Reshaping a nanobody against an AraC/XylS-type helix-turn-helix protein

The starting design was a 125-residue nanobody that met its target, an HTH araC/xylS-type domain-containing protein from Bacteroidota, with all three CDR loops. Nothing was measured in a lab: the structures were predicted, and every outcome was judged from a computed score of the interface. Numbering runs sequentially along each chain.

Target sequence: MKPPKIQSNREKTLSVQQYILDNLEDPRLGGLRELSERFYITAKTLNRVFKKEFHHTIPQFIKERRLQQAYKLLSQEGKQVQEVAILIGYTTADSFSKAFKKKFGQLPGSLKRIP

Starting nanobody: QVQLQESGGGTVQPGGSLKLSCSAAPEIASRINIMGWFRQAPGQEREFVAGIYLDIGKTYYADSVKGRFTISRDNAMNAVYLQMNSVKAEDTAVYYCAATARLKFSRDEEDYDYWGQGTQVTVSS

Co-folded model of the target and the binder:
């Protein structure tokens, strides 16, 4: 027997988005089985609705948000490039630097600290 | 229903300054990641002017306005501003505020989800 209080797939997907933002540092983030079970939505439906709402697949969304977080850490906190790469889940500073430059048009080591 | 509201348009002399404002309605403010300004002069296509990542503050400018215009944000007010300095006759246009939930910056108007109604800026001697 299912209760009448049913969250819509859109509401569940918004909750997934917030969960992702709250857990960006977790290297296991984005596992569709866990998200599907946690939020009571099939992986297929979640992927479709998430892309519709956020213009990105879940992996793309995580990647883009982690790179934005890296920009903030480098520009505002003065962290080292290799330190930031590890914090946001890259295995090497080189792969991080390539992704960062592709997104922002400059290498992570070239960022000036924001006063 | 108004999701983006521009203000601050008007007439300004060449070499003068003007500040445009745009506020985002609360129902979209939590979903948008990039806001920007486009402009359209009579008989021309709408063109990108300036953009900003709301979360991190990184800015982008059309070459024609670099050094003269500054985009800024006030996240507490869900607003962005365009400070227009050293204005020229070719800056005369309707200026539109735009916003998107996308996380990749784009100068292409097709990539923006929300649009204001526009505010007229007229540079006249």
């Amino acid at each position: 027997m299912k209760p009448p209080k049913i969250q819509s797939n859109r509401e569940k997907t918004l909750s997934v988005q917030q969960y992702i933002l709250d857990n960006l540092e977790d290297p296991r983030l984005g596992g569709l089985r866990e998200l599907s079970e946690r939020f009571y939505i099939t992986a297929k439906t979640l992927n479709r609705v998430f892309k519709k709402e956020f213009h990105h697949t879940i992996p793309q969304f995580i990647k883009e948000r982690r790179l934005q977080q890296a920009y903030k850490l480098l520009s505002q906190e003065g962290k080292q490039v290799q330190e930031v790469a590890i914090l946001i889940g890259y295995t090497t500073a080189d792969s991080f630097s390539k992704a960062f430059k592709k997104k922002f048009g400059q290498l992570p080591g070239s960022l000036k600290r924001i006063p | 229903q108004v999701q983006l509201q521009e203000s601050g348009g008007g007439t300004v002399q060449p070499g003068g300054s003007l500040k445009l404002s745009c506020s985002a309605a609360p129902e979209i403010a939590s979903r948008i990641n990039i806001m920007g300004w486009f402009r359209q002069a009579p008989g021309q296509e709408r063109e990108f002017v300036a953009g900003i990542y709301l979360d991190i503050g990184k800015t982008y400018y059309a070459d024609s306005v670099k050094g003269r215009f500054t985009i800024s944000r006030d996240n507490a007010m869900n607003a962005v501003y365009l400070q227009m300095n050293s204005v020229k006759a070719e800056d005369t246009a309707v200026y539109y505020c735009a916003a998107t939930a996308r996380l990749k910056f784009s100068r292409d108007e097709e990539d923006y989800d929300y649009w204001g109604q526009g505010t007229q800026v007229t540079v006249s001697s």

In CDR1, N33 hydrogen-bonded to target R65, while R31 sat near the like charge of target R10. CDR2 laid Y53, I56 and K58 across target Q68, Y71 and F104, with Y53 hydrogen-bonding to target K103 and K58 to target Q106. In CDR3, R102 and D113 touched target H55, and K104 rested on target E64. Binder L103 packed against target H56, F61, E64 and R65, its backbone bonding to target H56 and K103. Each variant below mutated the binder and was compared with the working design, the best one up to that point.

1. N33S+I56R+L103I was predicted to bind far more weakly than the starting design. The model could not place it reliably, so its new contacts were unknown. Serine shortened the group that had reached target R65, arginine brought charge to target Y71 and F104, and isoleucine added a branch beside a hydrogen-bonding backbone. Any of these could have hurt.

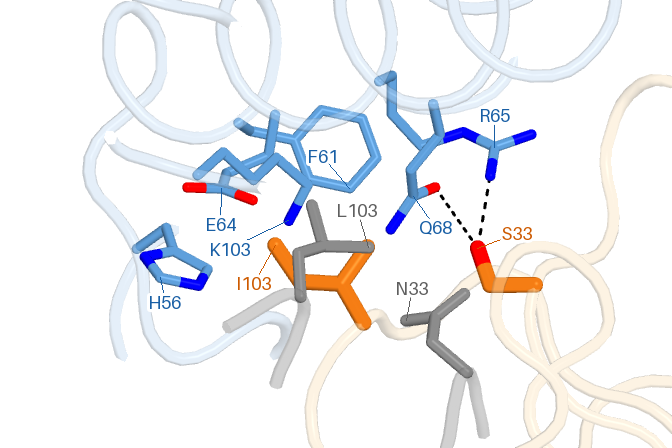
L103I and N33S near target H56, F61, E64 and R65, with old side chains in gray, new ones in orange and target residues in blue. Dashes in these pictures mark polar contacts in a single prediction; the text goes by what most predictions agree on, which may be fewer bonds.

2. K58S+L103F+K104R was a much poorer predicted binder, again without a dependable pose. Serine was probably too short to lie along target Y71 and F104 and reach Q106 as lysine had. Phenylalanine may have crowded the site beside target F61, while arginine preserved the positive charge facing target E64.

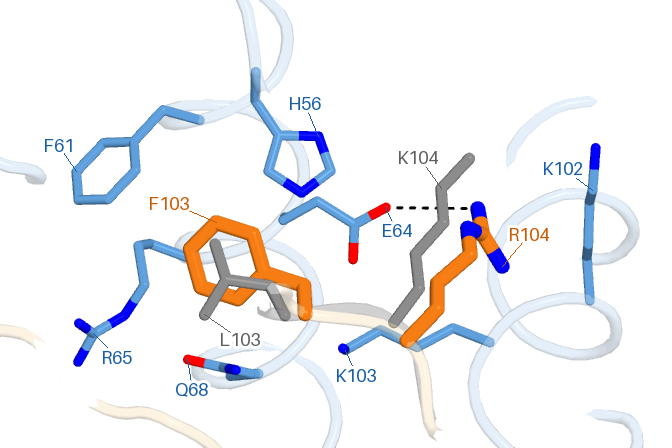
L103F and K104R with target H56, F61, E64 and R65.

3. R102D+L103F was far inferior by the score, and its placement was uncertain. The bulky ring at binder position 103 had returned, this time beside a short acid replacing the long arginine that had packed on target H55. Lost packing, reversed charge and crowding were all plausible causes.

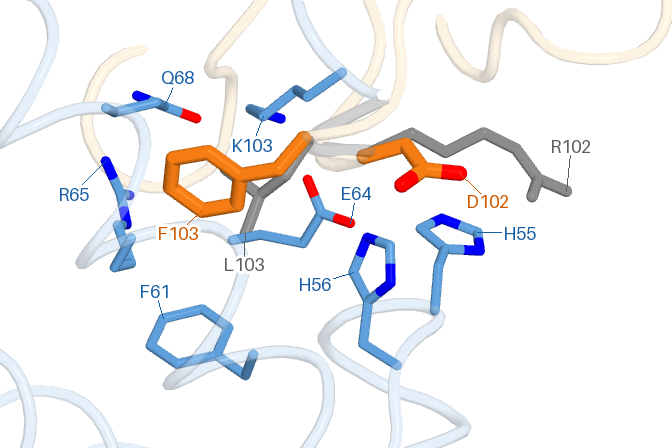
L103F and R102D, overlaid on the working design's pose, with target H55, H56, F61 and R65.

4. Y53Q+I56L+R102G gave far weaker predicted binding. No trustworthy complex emerged. The mutations removed the ring that had lain against target Q68 and F104, reshaped its aliphatic neighbour in CDR2, and stripped away the side chain on target H55, so two parts of the interface were disturbed at once.

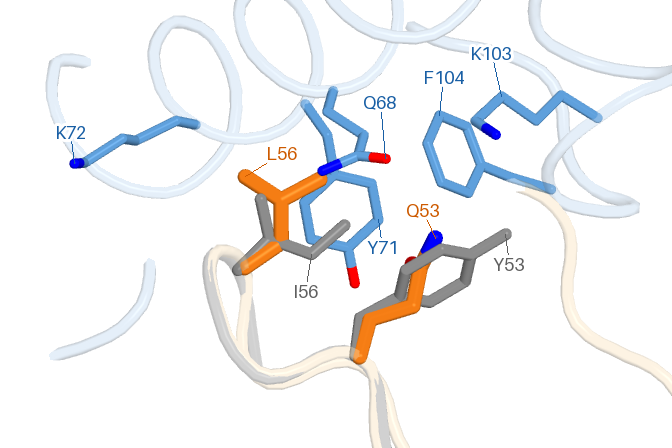
I56L and Y53Q, overlaid on the working design's pose, with target Q68, Y71, K103 and F104.

5. Y53M+K58G+K104P came out far inferior by the score, with no settled pose. Methionine lacked tyrosine's hydroxyl, and glycine offered no side chain to target Y71, F104 or Q106. Proline, replacing the lysine on target E64, may also have constrained CDR3 next to its backbone hydrogen bonds.

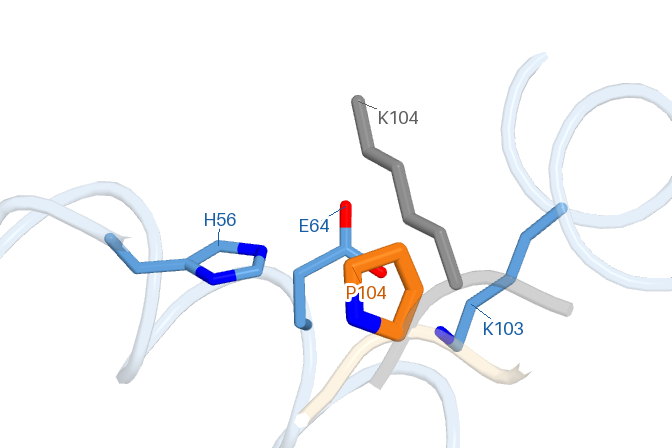
K104P with target H56, E64 and K103.

6. N33D+K58R+D113L was a much poorer predicted binder, and its contacts could not be read. An acid facing target R65 was chemically reasonable. However, leucine gave up the side chain that could hydrogen-bond to target H55, and arginine's broad tip may have fitted differently near target Y71 and Q106.

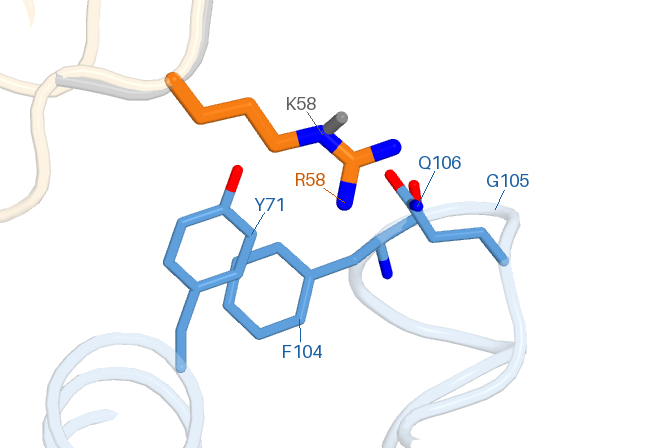
K58R, overlaid on the working design's pose, with target Y71, F104 and Q106.

7. Y60Q+R102Q was predicted to bind more weakly. Binder Y60 had only grazed target K103 and F104, whereas R102 had packed on target H55. That made the arginine the more obvious suspect, although the uncertain pose left the question open.

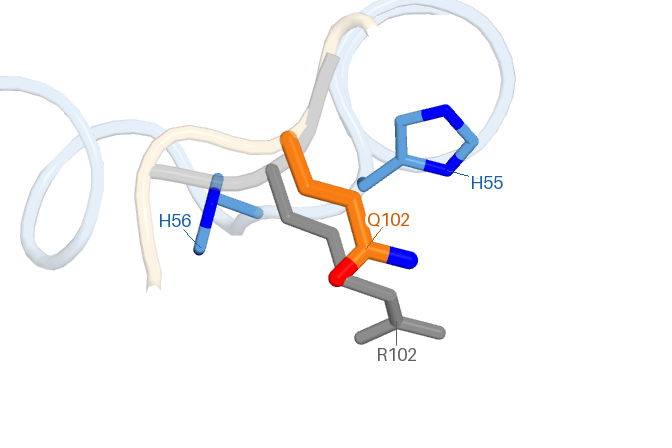
R102Q with target H55 and H56.

8. D55A+R102H was far inferior by the score and could not be positioned with confidence. Binder D55 had only brushed target Q68 and K72, but removing an acid near a lysine may have cost some attraction. Histidine may also have been a poor substitute for arginine's long chain against target H55.

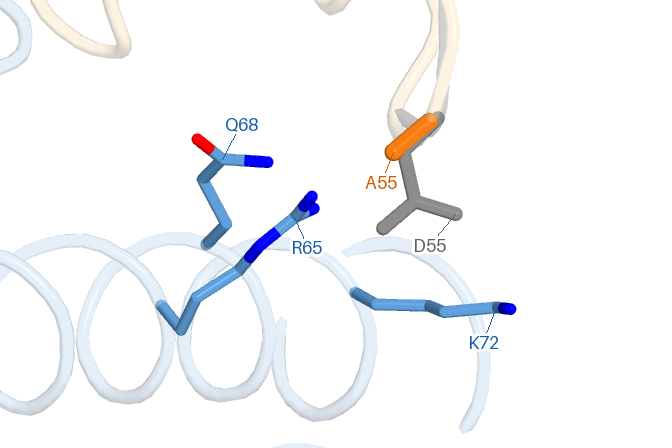
D55A, overlaid on the working design's pose, with target R65, Q68 and K72.

9. Y53F+I56V+Y60N was a poorer predicted binder, with an unresolved pose. Two of the changes were conservative: phenylalanine dropped the hydroxyl available to target K103, and valine trimmed one carbon from the side chain on target Q68, Y71 and F104. Those details may have mattered, but so may the loss of the peripheral ring at binder position 60.

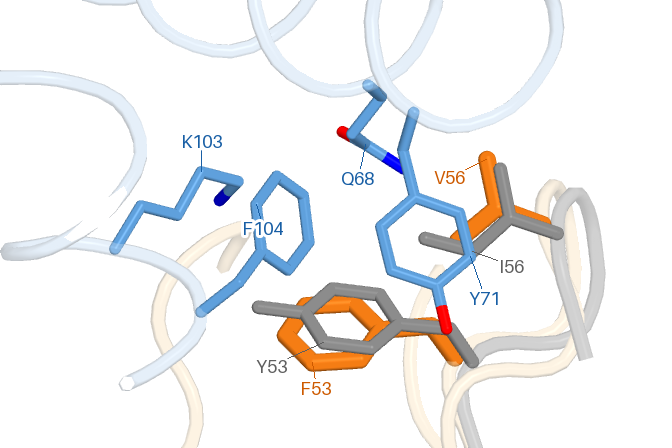
I56V and Y53F with target Q68, Y71, K103 and F104.

10. N33D+A101V was predicted to bind far more tightly and became the working design. Where asparagine had hydrogen-bonded to target R65, aspartate packed against it, formed a salt bridge, and added a hydrogen bond to target Q68. Valine turned alanine's glancing contact into packing on target F54 and H55. Elsewhere, binder R31 settled onto target L14 and F54, and binder Y53 onto target K103. Charge pairing and better filling probably both helped. N33D had also appeared in variant 6, a reminder that a combination says little about each member.

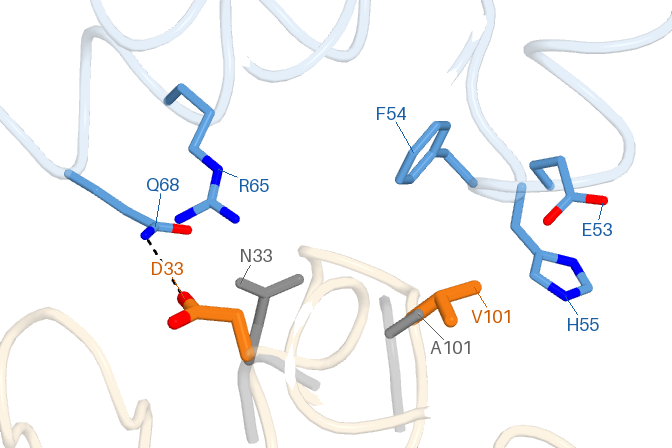
A101V and N33D with target F54, H55, R65 and Q68.

11. Y53F+R102L+L103A was far inferior by the score to this new working design. With no reliable pose, only the chemistry offered clues. The hydroxyl available to target K103 was gone, as was the arginine on target H55, and alanine could neither fill leucine's space nor offer a polar group to target R65.

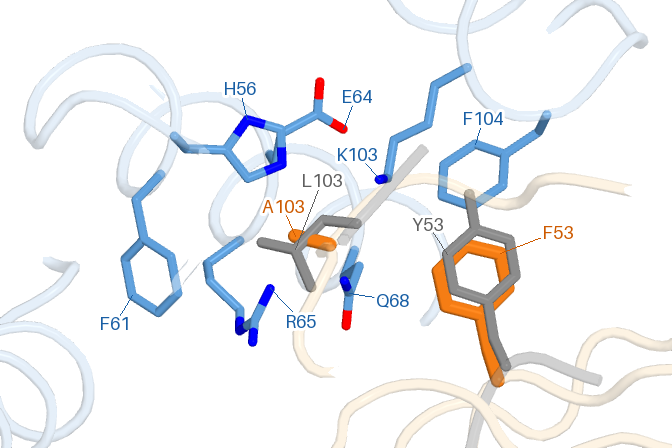
L103A and Y53F with target H56, F61, R65, K103 and F104.

12. S30N+R102Y+K104R was a much poorer predicted binder, although each new residue made a contact. Binder N30 gained a backbone hydrogen bond to target Q17, Y102 packed on target H56 as well as H55, and R104 added a salt bridge to target E64. Meanwhile, binder Y53 stopped packing on target K103, and binder D55 lost a salt bridge it had been making to target R65. The local gains may have come at the expense of CDR2's seating.

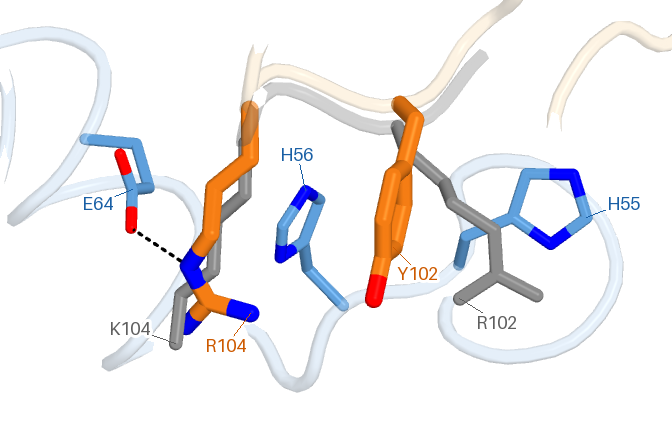
K104R and R102Y with target H55, H56 and E64.

13. R31N+Y60W+L103W was predicted to bind far more weakly, and the model found no convincing placement. Despite its proximity to target R10, binder R31 had been packing on target L14 and F54 and pairing with target E53, a reach and charge that asparagine lacked. Tryptophan added bulk at binder position 60 and may have overfilled the site at 103.

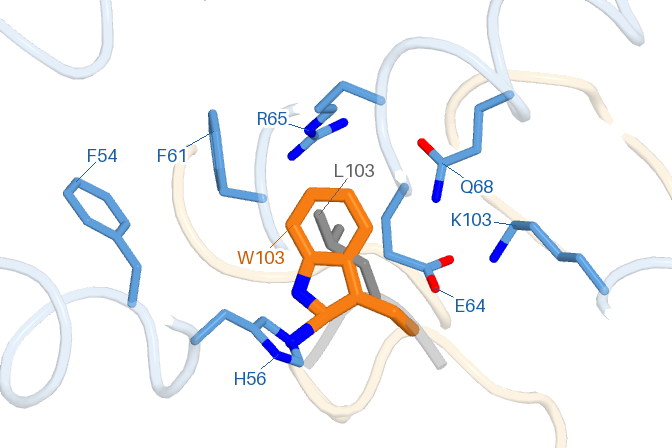
L103W with target H56, F61, E64 and R65.

14. D33E+R102V was far inferior by the score. Glutamate kept the salt bridge to target R65 but lost aspartate's packing there and its bond to target Q68, while valine still packed on target H55. Binder D55 picked up a hydrogen bond to target Q68, but binder Y53 lost its bond and packing with target K103, and binder K104 came off target E64. The acid's length seemed to matter as well as its charge, though valine may have shared the blame.

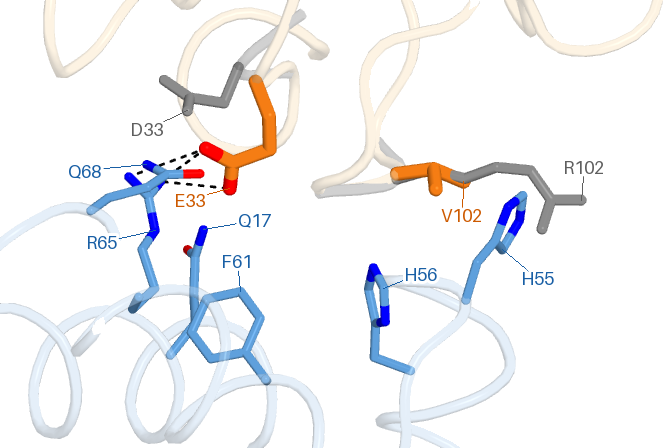
D33E and R102V with target H55, R65 and Q68.

15. S30M+L103S+K104Q was a better predicted binder, and all three mutations were carried forward. Serine gave up leucine's packing on target H56, F61 and R65, but kept both backbone bonds, still touched target E64, and gained a hydrogen bond to target R65. Binder M30 only skimmed target L14 and Q17, and Q104 made lighter contact than lysine had. A small polar residue may have suited this charged site, although its contribution was not isolated.

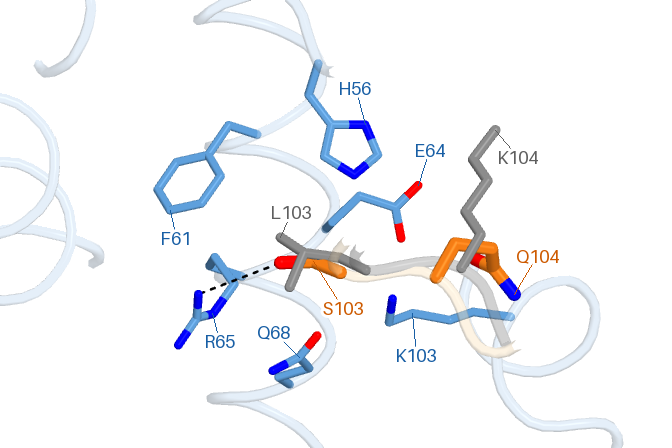
L103S and K104Q with target H56, F61, E64, R65 and K103.

16. V101P+R107E+D108S was superior by the score and took over as the working design. Proline kept valine's packing on target F54 and H55 and extended it to target E53. Binder D113 gained packing on target H55, while binder S103 drew away from target E64. Proline may have steadied CDR3 in a useful shape. Binder positions 107 and 108 had no persistent target contact before or after, so the contacts did not explain any part they played.

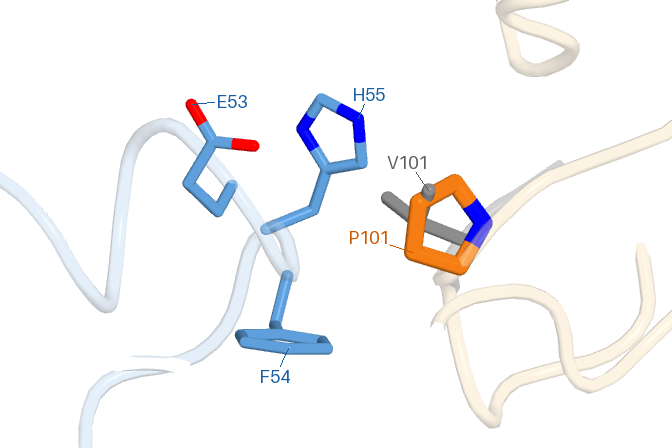
V101P with target E53, F54 and H55.

17. Y53Q+I56Y+S103D gave far weaker predicted binding and no credible pose. CDR2 lost one ring beside target F104 and gained another where isoleucine had fitted among target Q68, Y71, K72 and F104. Aspartate at binder position 103 might have paired with target R65, but it also risked repulsion from target E64.

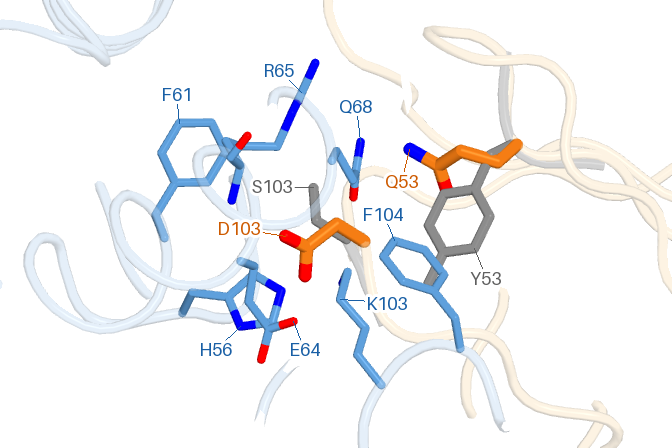
S103D and Y53Q, overlaid on the working design's pose, with target E64, R65, Q68 and F104.

18. D55E+S103W+D113L was a much poorer predicted binder whose placement remained in doubt. Binder D55 had by now been bridging target R65 and K72, an arrangement a longer acid might have upset. Tryptophan replaced the small serine bonded to target R65, and leucine again removed a hydrogen-bonding partner for target H55.

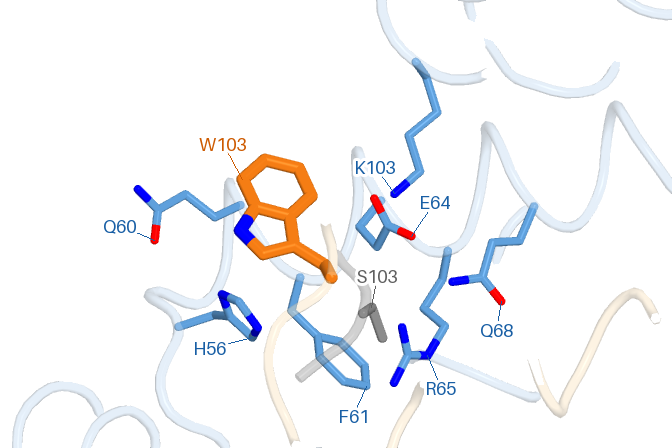
S103W with target H56, F61, E64 and R65.

19. M30Q+T100Q was inferior by the score. Binder M30 had acquired a backbone bond to target Q17, which faded to a light touch with glutamine, and Q100 lost threonine's faint contact with target H55. Binder D55 gained a hydrogen bond to target Q68, but binder Y53 lost its bond to target K103 and D113 its packing on target H55. Changes at the rim appeared to have loosened more central contacts.

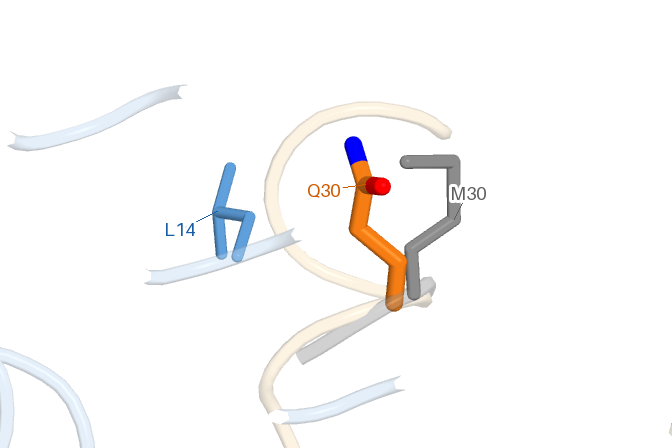
M30Q with target L14.

The best design overall was variant 16, carrying S30M+N33D+A101P+L103S+K104Q+R107E+D108S relative to the start. It was a far better predicted binder than the starting design, and its interface was modelled with confidence.

Final nanobody: QVQLQESGGGTVQPGGSLKLSCSAAPEIAMRIDIMGWFRQAPGQEREFVAGIYLDIGKTYYADSVKGRFTISRDNAMNAVYLQMNSVKAEDTAVYYCAATPRSQFSESEEDYDYWGQGTQVTVSS

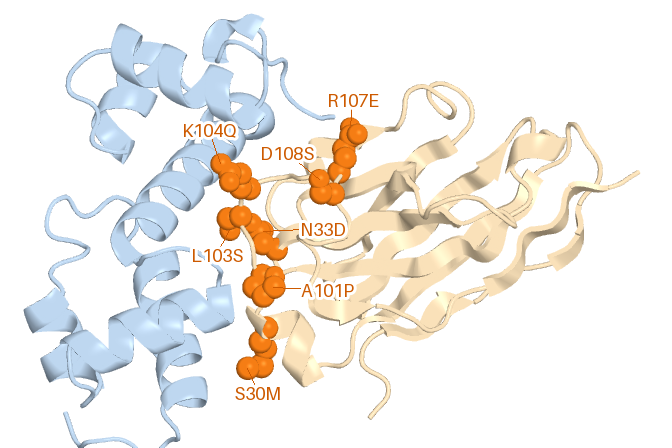
The whole final complex, with the target in pale blue, the binder in pale orange and the side chains that differ from the start as orange spheres.

Every variant changed several residues, so the preferences at single positions remained inferences. Around target R65, the predictions favored short polar partners: binder D33, which also bonded to target Q68, binder D55, which also paired with target K72, and binder S103, whose backbone held target H56 and K103. Across target Q68, Y71 and F104, they favored the original CDR2 trio of an aromatic with a hydroxyl at 53, isoleucine at 56 and a long lysine at 58.

Around target F54 and H55, the predictions favored a compact nonpolar residue at binder position 101, with proline in the best design, supported by arginines at 31 and 102 and aspartate at 113. At the rim, binder M30 reached target Q17 through its backbone, and binder Q104 rested on target H56.

The changes to avoid, as far as the predictions went, were large rings at binder position 103, longer acids at 33 or 55, leucine at 113, and replacing Y53, I56, K58 or R102, since every variant that did any of these fell behind. Above all, the predictions favored new contacts that left CDR2 seated, with binder Y53 still bonded to target K103.